# Side-chain requirements of a nanobody designed against a Bacillaceae cytosolic protein

The target was a cytosolic protein from Bacillaceae.

Target sequence: MSIKQWFKKHLTNHAETSEQHWNNELQTHYFKTTKDKAFRAIEKMYENASKYDIIAKSEEHGEVSVGVKGSRKAFMVISVIMVKPYRTAIDFSVTTETPLPFDFGYSHKLIQTQYESLKKELPFLETSMAEKMEV

Starting nanobody, numbered sequentially along its chain: ELQLVESGGGLVQAGGSLTVSCAASGDISGIYRMGWSRQAPGKERELVAEIFRGGATFYADTVKGRFTISRDNAKNTLYLQMNSLKPEDTAMYYCAARTIPGSGATRHWGQGTQVTVSG

A model of the two together, with the target as the first chain:
Amino acid sequence: MSIKQWFKKHLTNHAETSEQHWNNELQTHYFKTTKDKAFRAIEKMYENASKYDIIAKSEEHGEVSVGVKGSRKAFMVISVIMVKPYRTAIDFSVTTETPLPFDFGYSHKLIQTQYESLKKELPFLETSMAEKMEV
Amino acid sequence: ELQLVESGGGLVQAGGSLTVSCAASGDISGIYRMGWSRQAPGKERELVAEIFRGGATFYADTVKGRFTISRDNAKNTLYLQMNSLKPEDTAMYYCAARTIPGSGATRHWGQGTQVTVSG
């Protein structure tokens, strides 16, 4: 990890996943499932968990907003987009509530935790950059 | 192809207000998120605000409570209302759109509109 990448990870309070993210763990993850099944898995993941509050959801737009409770509060927006039959992207946008404009990598860690949970519930297919490398 | 054109920048006194606009044209059906970023001379471009497909919003801490992002879907136009402007808000403001994942591009950018806050 370069010094510049270290600063981007630790000296911010906001993290997003993206197709070409410099951090492989924050590249968009694809799952071999439908939009509806992915959306329901996301609902299940947050609706019965004491750490999380679902603030809003829109099945039509494939979007869920979640509050993270506790001493390190955060706000997450989860996007569910089926790009092809049985190829569904799940993206995260996370902002942490801190007294300073940084969170020492907590927003990055939150995203990683969510993806690990999703892999237990949905058939993981690949990250966005892994598809580009297949032969 | 998606095209983004910003307008509404200008010179404004500290404490004043300004609205910048971004007109989107071409194939807009794949847009799932739009936002504003800014770049001051000698600094990296930074995300200012985003609006998601379902209406959720994000704001950078430096602009929370002062800036409001909105979108008029009928006009394919994104807005940033900037209130209580400070000299440190001086920058080139860029509209950006993220298309559906898998398109190969992470973001589409406009050419930018300059906002200068004096005093």

All structures and binding outcomes described here were predicted by computation, and none was measured.

## 1. R53L

Arg53, in the binder's CDR2, lay against target His61, and its backbone formed a hydrogen bond with target Glu63. Replacing it with leucine was predicted to boost binding, and this variant became the current lead.

Leu53 kept both interactions, suggesting that a compact hydrophobic side chain suited the histidine ring better than a flexible, charged one. In CDR3, Ile100 gained contact with target Val83, while Pro101 lost contact with target Ile81.

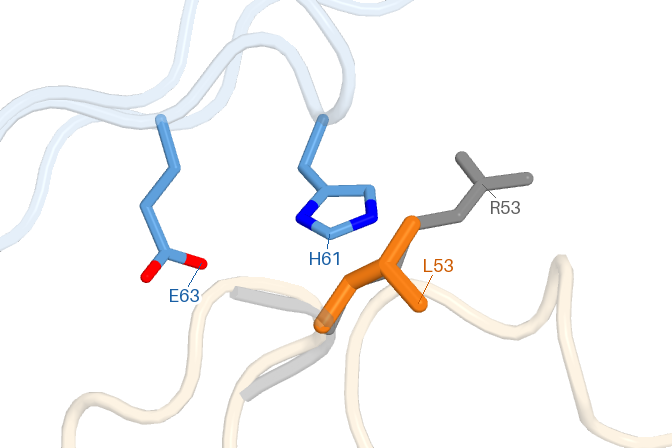
R53L beside target His61 and Glu63, with the old side chain in gray, the new one in orange and target residues in blue. Each close-up shows one of several predicted models, with close polar atoms joined by dashes; the discussion ignores those that don't recur across predictions.

## 2. L53S

Serine next replaced the binder's Leu53, which touched target His61 and Glu63. The predicted effect was strongly negative, and leucine was retained.

Ser53 still reached His61 and hydrogen-bonded to Glu63, but the binder shifted on the target. Although some new contacts formed, binder Tyr32 lost its packing with target Ile81 and its hydrogen bond to target Asp91. A larger side chain at position 53 probably helped to set the binder's orientation.

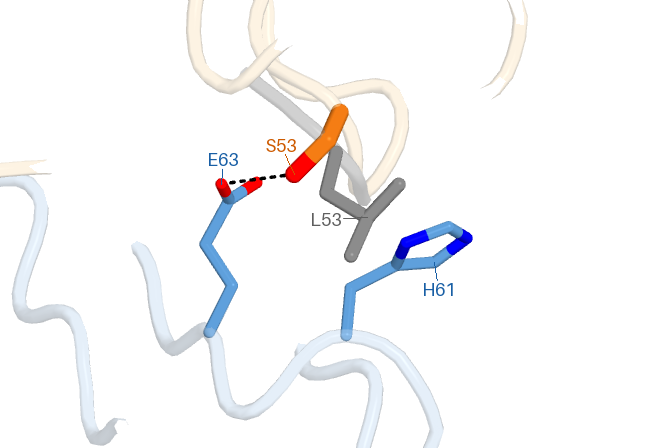
L53S with target His61 and Glu63.

## 3. R33G

Arg33, in the binder's CDR1, formed a salt bridge with target Glu16. Its mutation to glycine was expected to reduce affinity and was not carried forward.

Gly33 made no persistent contact. Binder Arg98 also lost its hydrogen bond to the backbone of target Thr17, and binder Pro101 displaced Ile100 as the partner of target Val83. Removal of the charge pair was the simplest explanation for the predicted loss.

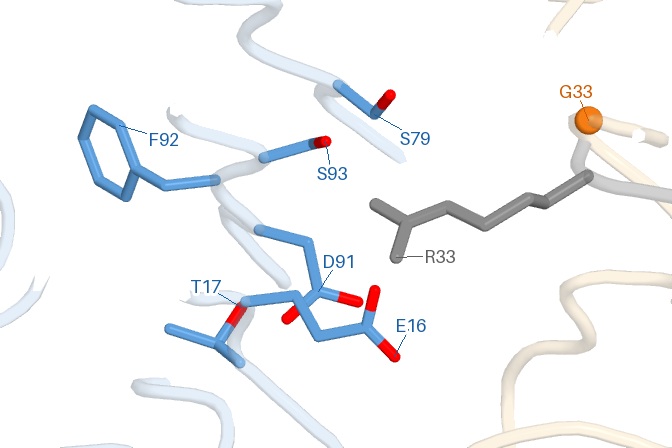
R33G among target Glu16, Thr17, Ser79, Asp91 and Ser93.

## 4. G54H

Histidine was introduced at CDR2 Gly54, whose backbone hydrogen-bonded to target Glu63. The mutation was computed to be highly unfavorable, so the current lead was unchanged.

The variant could not be placed reliably on the target. Glycine fits tight spaces and adopts backbone angles that are difficult for other residues, and either property may have been needed here.

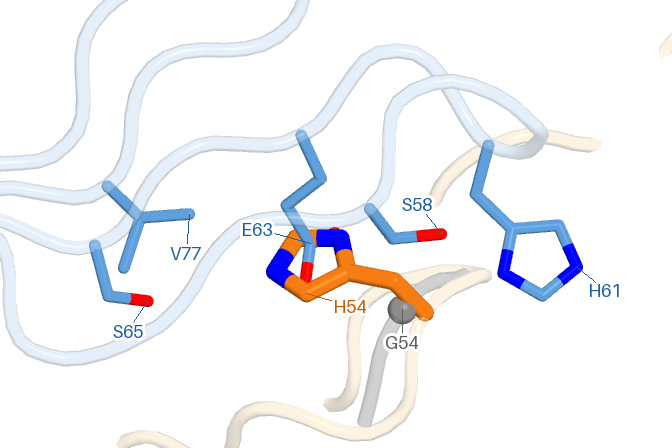
G54H, laid onto the earlier design's pose, near target His61, Glu63, Ser65 and Val77.

## 5. F52Y

Phe52, also in CDR2, rested on Val77 and Ser93 in the target's strands. Changing it to tyrosine produced a large predicted loss, and phenylalanine stayed.

No dependable binding geometry emerged. Tyrosine adds only a hydroxyl group, so the site may have lacked either room for that group or a hydrogen-bonding partner to offset its burial.

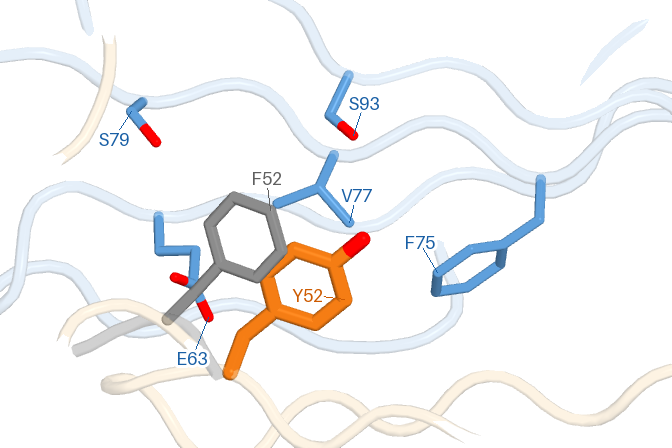
F52Y with target Glu63, Phe75, Val77, Ser79 and Ser93.

## 6. G104V

Gly104, in the binder's CDR3, had no lasting contact with the target in the current lead. Valine at this position was predicted to diminish binding and was set aside.

Val104 had no lasting contact either, so the contacts did not explain the result. A branched side chain might have restricted the shapes available to the loop.

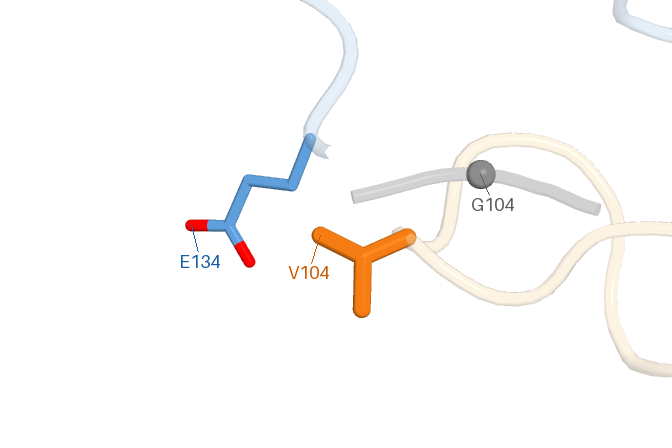
G104V and target Glu134, with the old binder laid onto the new pose.

## 7. F58W

The binder's Phe58, a CDR2 residue lying against target His14 and Thr95, was enlarged to tryptophan. This was expected to reduce affinity sharply, and the mutation was not kept.

Trp58 touched both residues and even added hydrogen bonds to them, while binder Ile100 lost contact with target Val83. The larger ring may have disturbed the fit elsewhere, although the contacts hardly accounted for so large an effect. Extra hydrogen bonds did not guarantee a predicted gain.

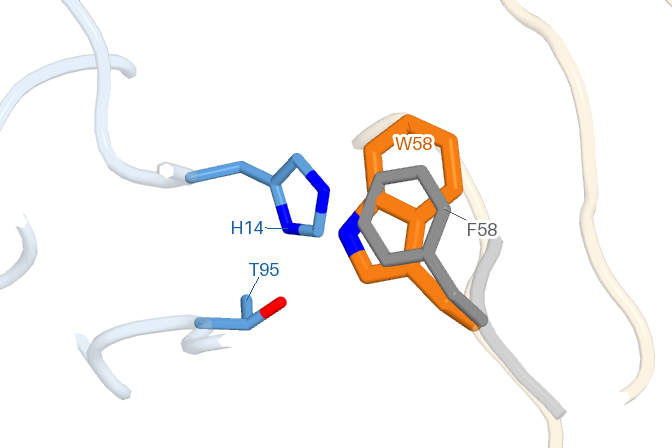
F58W beside target His14 and Thr95.

## 8. A105F

Ala105, a CDR3 residue with no consistent partner on the target, was replaced by phenylalanine. Predicted binding was essentially unchanged, and the current lead kept alanine.

Phe105 likewise found no partner. The position appeared to have room for a bulky ring without benefiting from it.

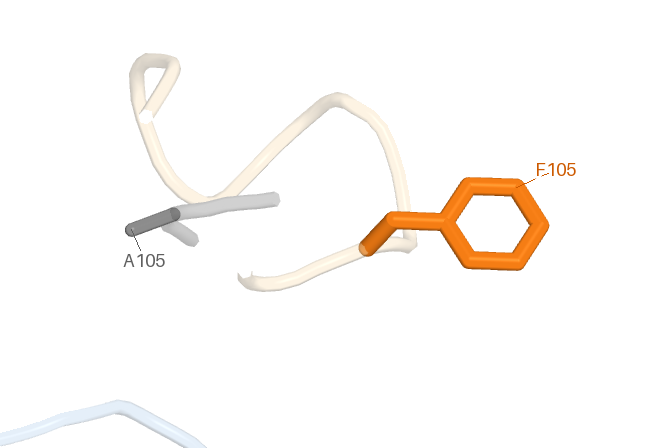
A105F, with the old binder laid onto the new pose and no target residue close enough to draw.

## 9. F52S

Serine was substituted for binder Phe52, removing the ring that lay on target Val77 and Ser93. The predicted effect was severely negative, and the variant was dropped.

Its position on the target was too uncertain for contacts to be assigned. A small polar side chain presumably could not replace the broad nonpolar surface that phenylalanine offered to Val77.

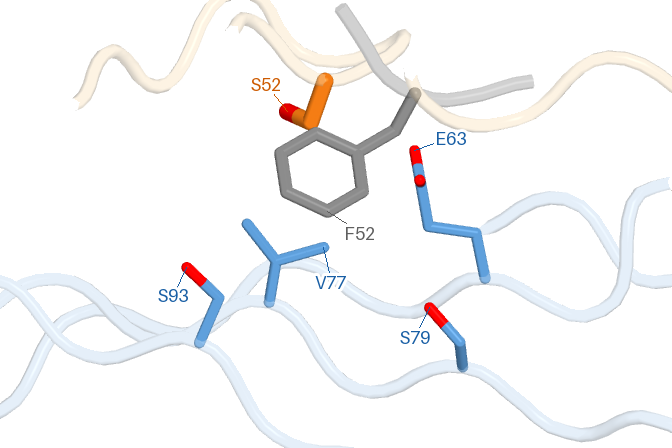
F52S with target Glu63, Val77, Ser79 and Ser93.

## 10. R33Y

Binder Arg33, the salt-bridge partner of target Glu16, was changed to tyrosine. This mutation was predicted to diminish binding greatly, so arginine remained.

No reliable complex was obtained. Like glycine, tyrosine removed the positive charge, but it also introduced a rigid ring where a flexible chain had been. Poor accommodation of that ring could explain the heavier penalty.

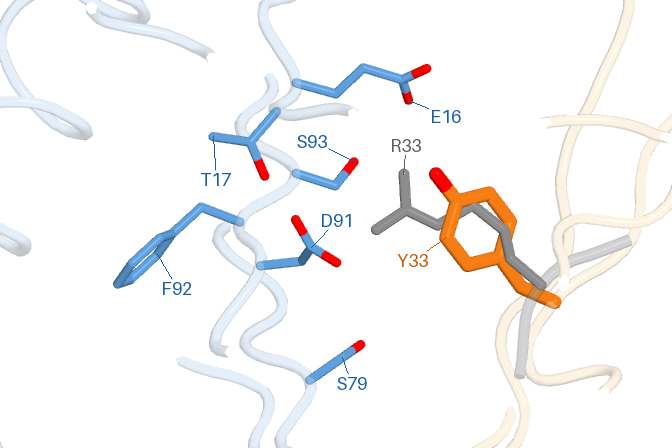
R33Y among target Glu16, Thr17, Ser79, Asp91 and Ser93.

## 11. F52I

Isoleucine took the place of binder Phe52, which contacted target Val77 and Ser93. The exchange was computed to be very unfavorable and was not adopted.

The variant had no well-defined placement on the target. Because isoleucine is strongly hydrophobic, nonpolar character alone seemed insufficient, and the reach or flatness of the ring probably mattered too.

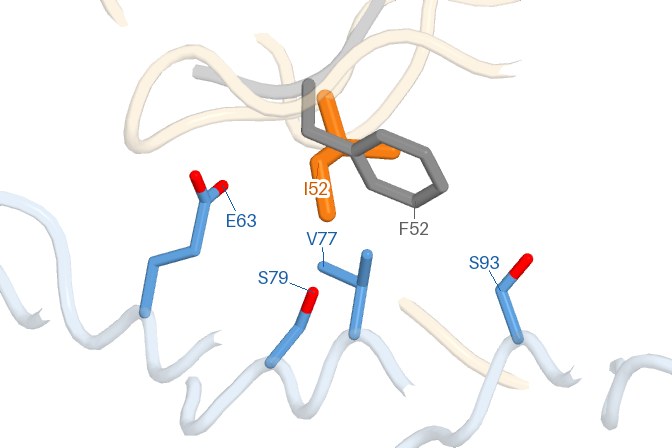
F52I, laid onto the earlier design's pose, with target Glu63, Val77, Ser79 and Ser93.

## 12. I100M

Ile100, in CDR3, sat on a hydrophobic patch formed by target Ile81 and Val83. Mutation to methionine had a roughly neutral predicted effect, and isoleucine was retained.

Met100 kept contact with Ile81 but not Val83. Meanwhile, binder Pro101 came against target Ile81 and Ala89, and the backbone of binder Gly102 hydrogen-bonded to target Glu19. These gains may have balanced the lost packing.

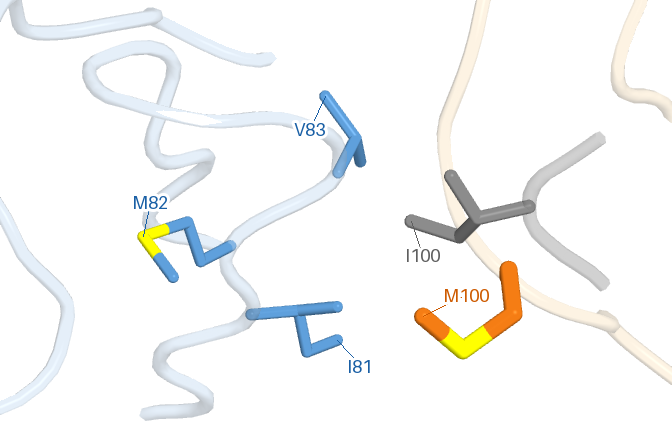
I100M beside target Ile81, Met82 and Val83.

## 13. R33D

Aspartate reversed the charge of binder Arg33, which had paired with target Glu16. A large predicted loss followed, leaving the current lead as it was.

The binding geometry could not be established. Aspartate would probably repel Glu16, which already lay near the binder's acidic Glu50. Together, the glycine, tyrosine and aspartate variants pointed to a need for a long, positively charged side chain.

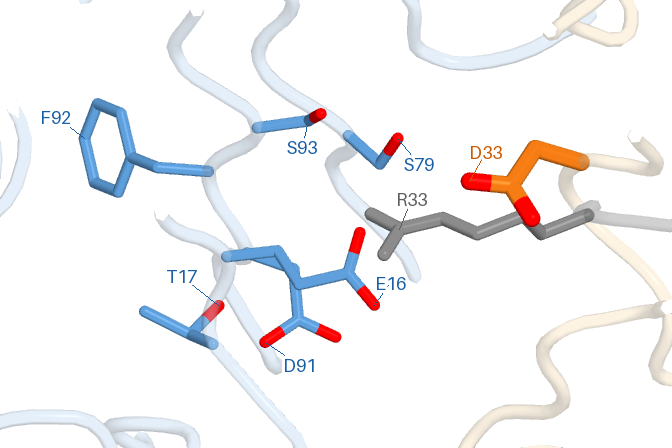
R33D among target Glu16, Thr17, Ser79, Asp91 and Ser93.

## 14. F52L

Binder Phe52, seated against target Val77 and Ser93, was mutated to leucine. The change was expected to reduce affinity substantially and was discarded.

Again, no trustworthy arrangement of the complex emerged. Leucine branches farther from the backbone than isoleucine, yet it too failed to substitute. With tyrosine and serine also disfavored, the site appeared to require a flat, wholly nonpolar ring.

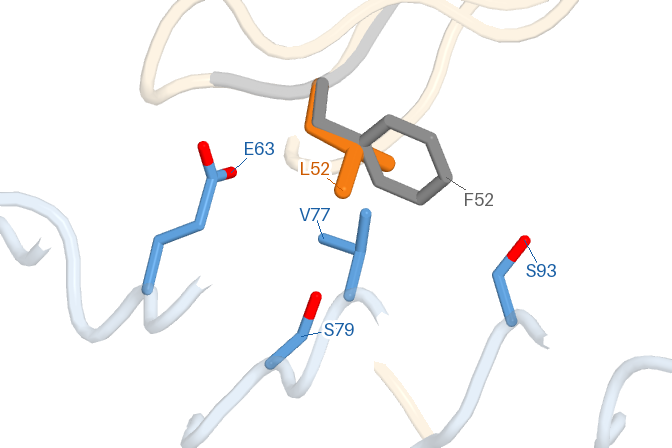
F52L, laid onto the earlier design's pose, with target Glu63, Val77, Ser79 and Ser93.

## 15. A105I

Isoleucine was placed at CDR3 Ala105, which still had no stable contact with the target. The mutation was expected to enhance affinity, and it joined R53L in the current lead.

Ile105 made no stable contact in this variant, and binder Ala56 lost its contact with target Val77, so the contacts left the improvement unexplained. Unlike alanine and phenylalanine, isoleucine branches next to the backbone, which may have favored a useful loop conformation.

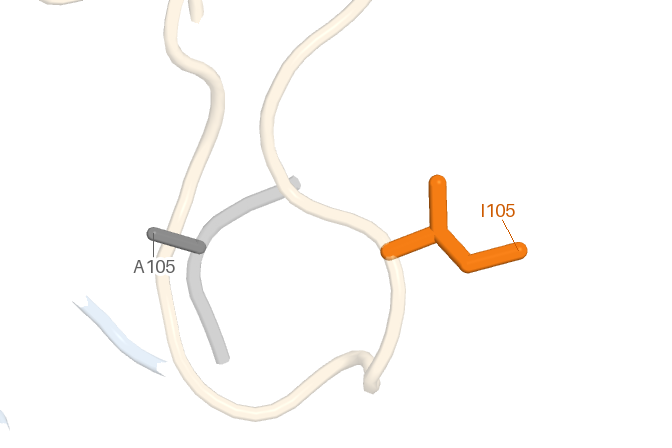
A105I, with the old binder laid onto the new pose and no target residue near enough to show.

## 16. G54N

Asparagine replaced binder Gly54, whose backbone was hydrogen-bonded to target Glu63. The predicted effect was strongly negative, and glycine was kept.

Asn54 preserved the backbone bond, pressed against Glu63 and added hydrogen bonds to target Glu63 and Ser65. Binder Arg33 also gained a hydrogen bond to target Ser79. These additions gave no reason for a loss. As with histidine, crowding or backbone strain may have made a side chain costly here.

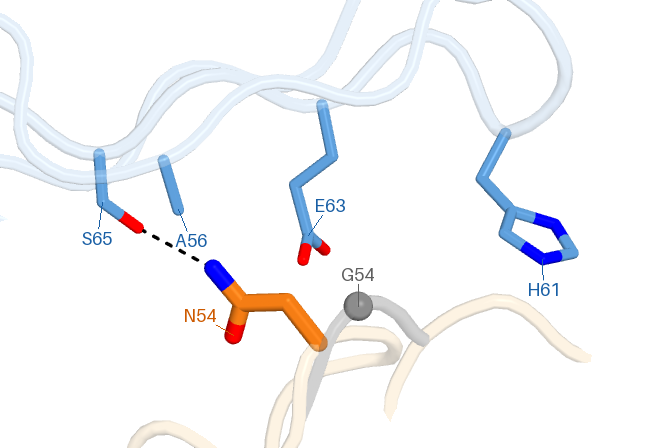
G54N with target Ala56, His61, Glu63 and Ser65.

## 17. P101S

In the current lead, CDR3 Pro101 touched target Glu19, Ile81 and Ala89. Its mutation to serine was computed to be favorable and was carried forward.

Ser101 had no persistent contact with the target, so its own interactions did not explain the predicted gain. Proline constrains the backbone, and releasing that constraint may have allowed neighboring loop residues to settle more favorably.

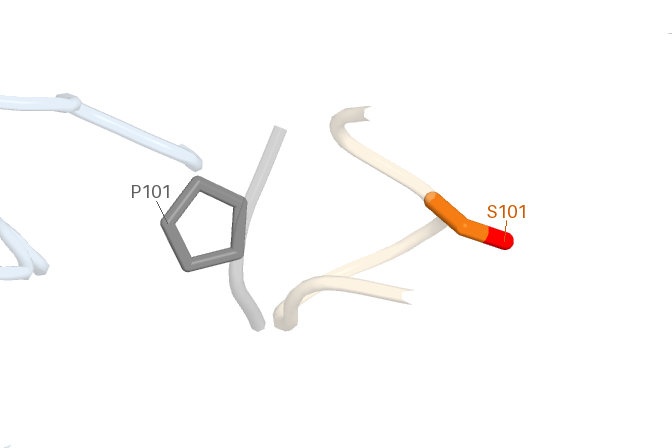
P101S, with the old binder laid onto the new pose and no target residue close enough to draw.

## The best design and the preferences of the target

The best design combined R53L, A105I and P101S, with a large predicted gain over the starting nanobody.

Final sequence: ELQLVESGGGLVQAGGSLTVSCAASGDISGIYRMGWSRQAPGKERELVAEIFLGGATFYADTVKGRFTISRDNAKNTLYLQMNSLKPEDTAMYYCAARTISGSGITRHWGQGTQVTVSG

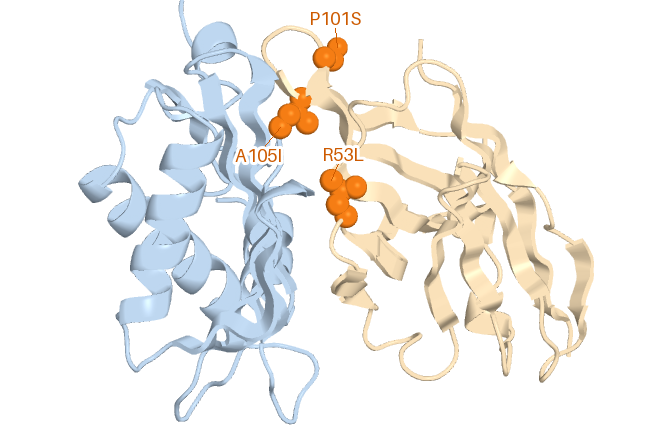
The final complex, with the target in pale blue, the binder in pale orange and the side chains changed by R53L, P101S and A105I as orange spheres.

The final interface was modelled with confidence. In CDR3, Ile100 covered target Ile81 and Val83, while Ser103 lay against target Lys84 and made a backbone hydrogen bond to target Arg87. Binder Ile105 now touched target Glu19 and made a backbone hydrogen bond to target Tyr30. In this loop, the predictions favored serine at 101, glycine at 104 and isoleucine at 105, possibly through loop shape, and accepted either isoleucine or methionine at 100.

Near target Glu16, the predictions favored positive charge, supplied by binder Arg33 and Arg98. Arg98 also paired with target Asp91, to which binder Tyr32 hydrogen-bonded while resting on target Ser79 and Ile81. Neither Tyr32 nor Arg98 was varied, so their importance was inferred from contacts alone.

In CDR2, the predictions favored a close match of shape: phenylalanine at 52 against target Val77 and Ser93, leucine at 53 against target His61, glycine at 54 beside target Glu63, and phenylalanine at 58 against target His14. They argued against removing or reversing the charge at binder position 33, replacing the ring at 52, shrinking 53 to a small polar residue, or adding bulk at 54 or 58, even when that bulk brought new hydrogen bonds.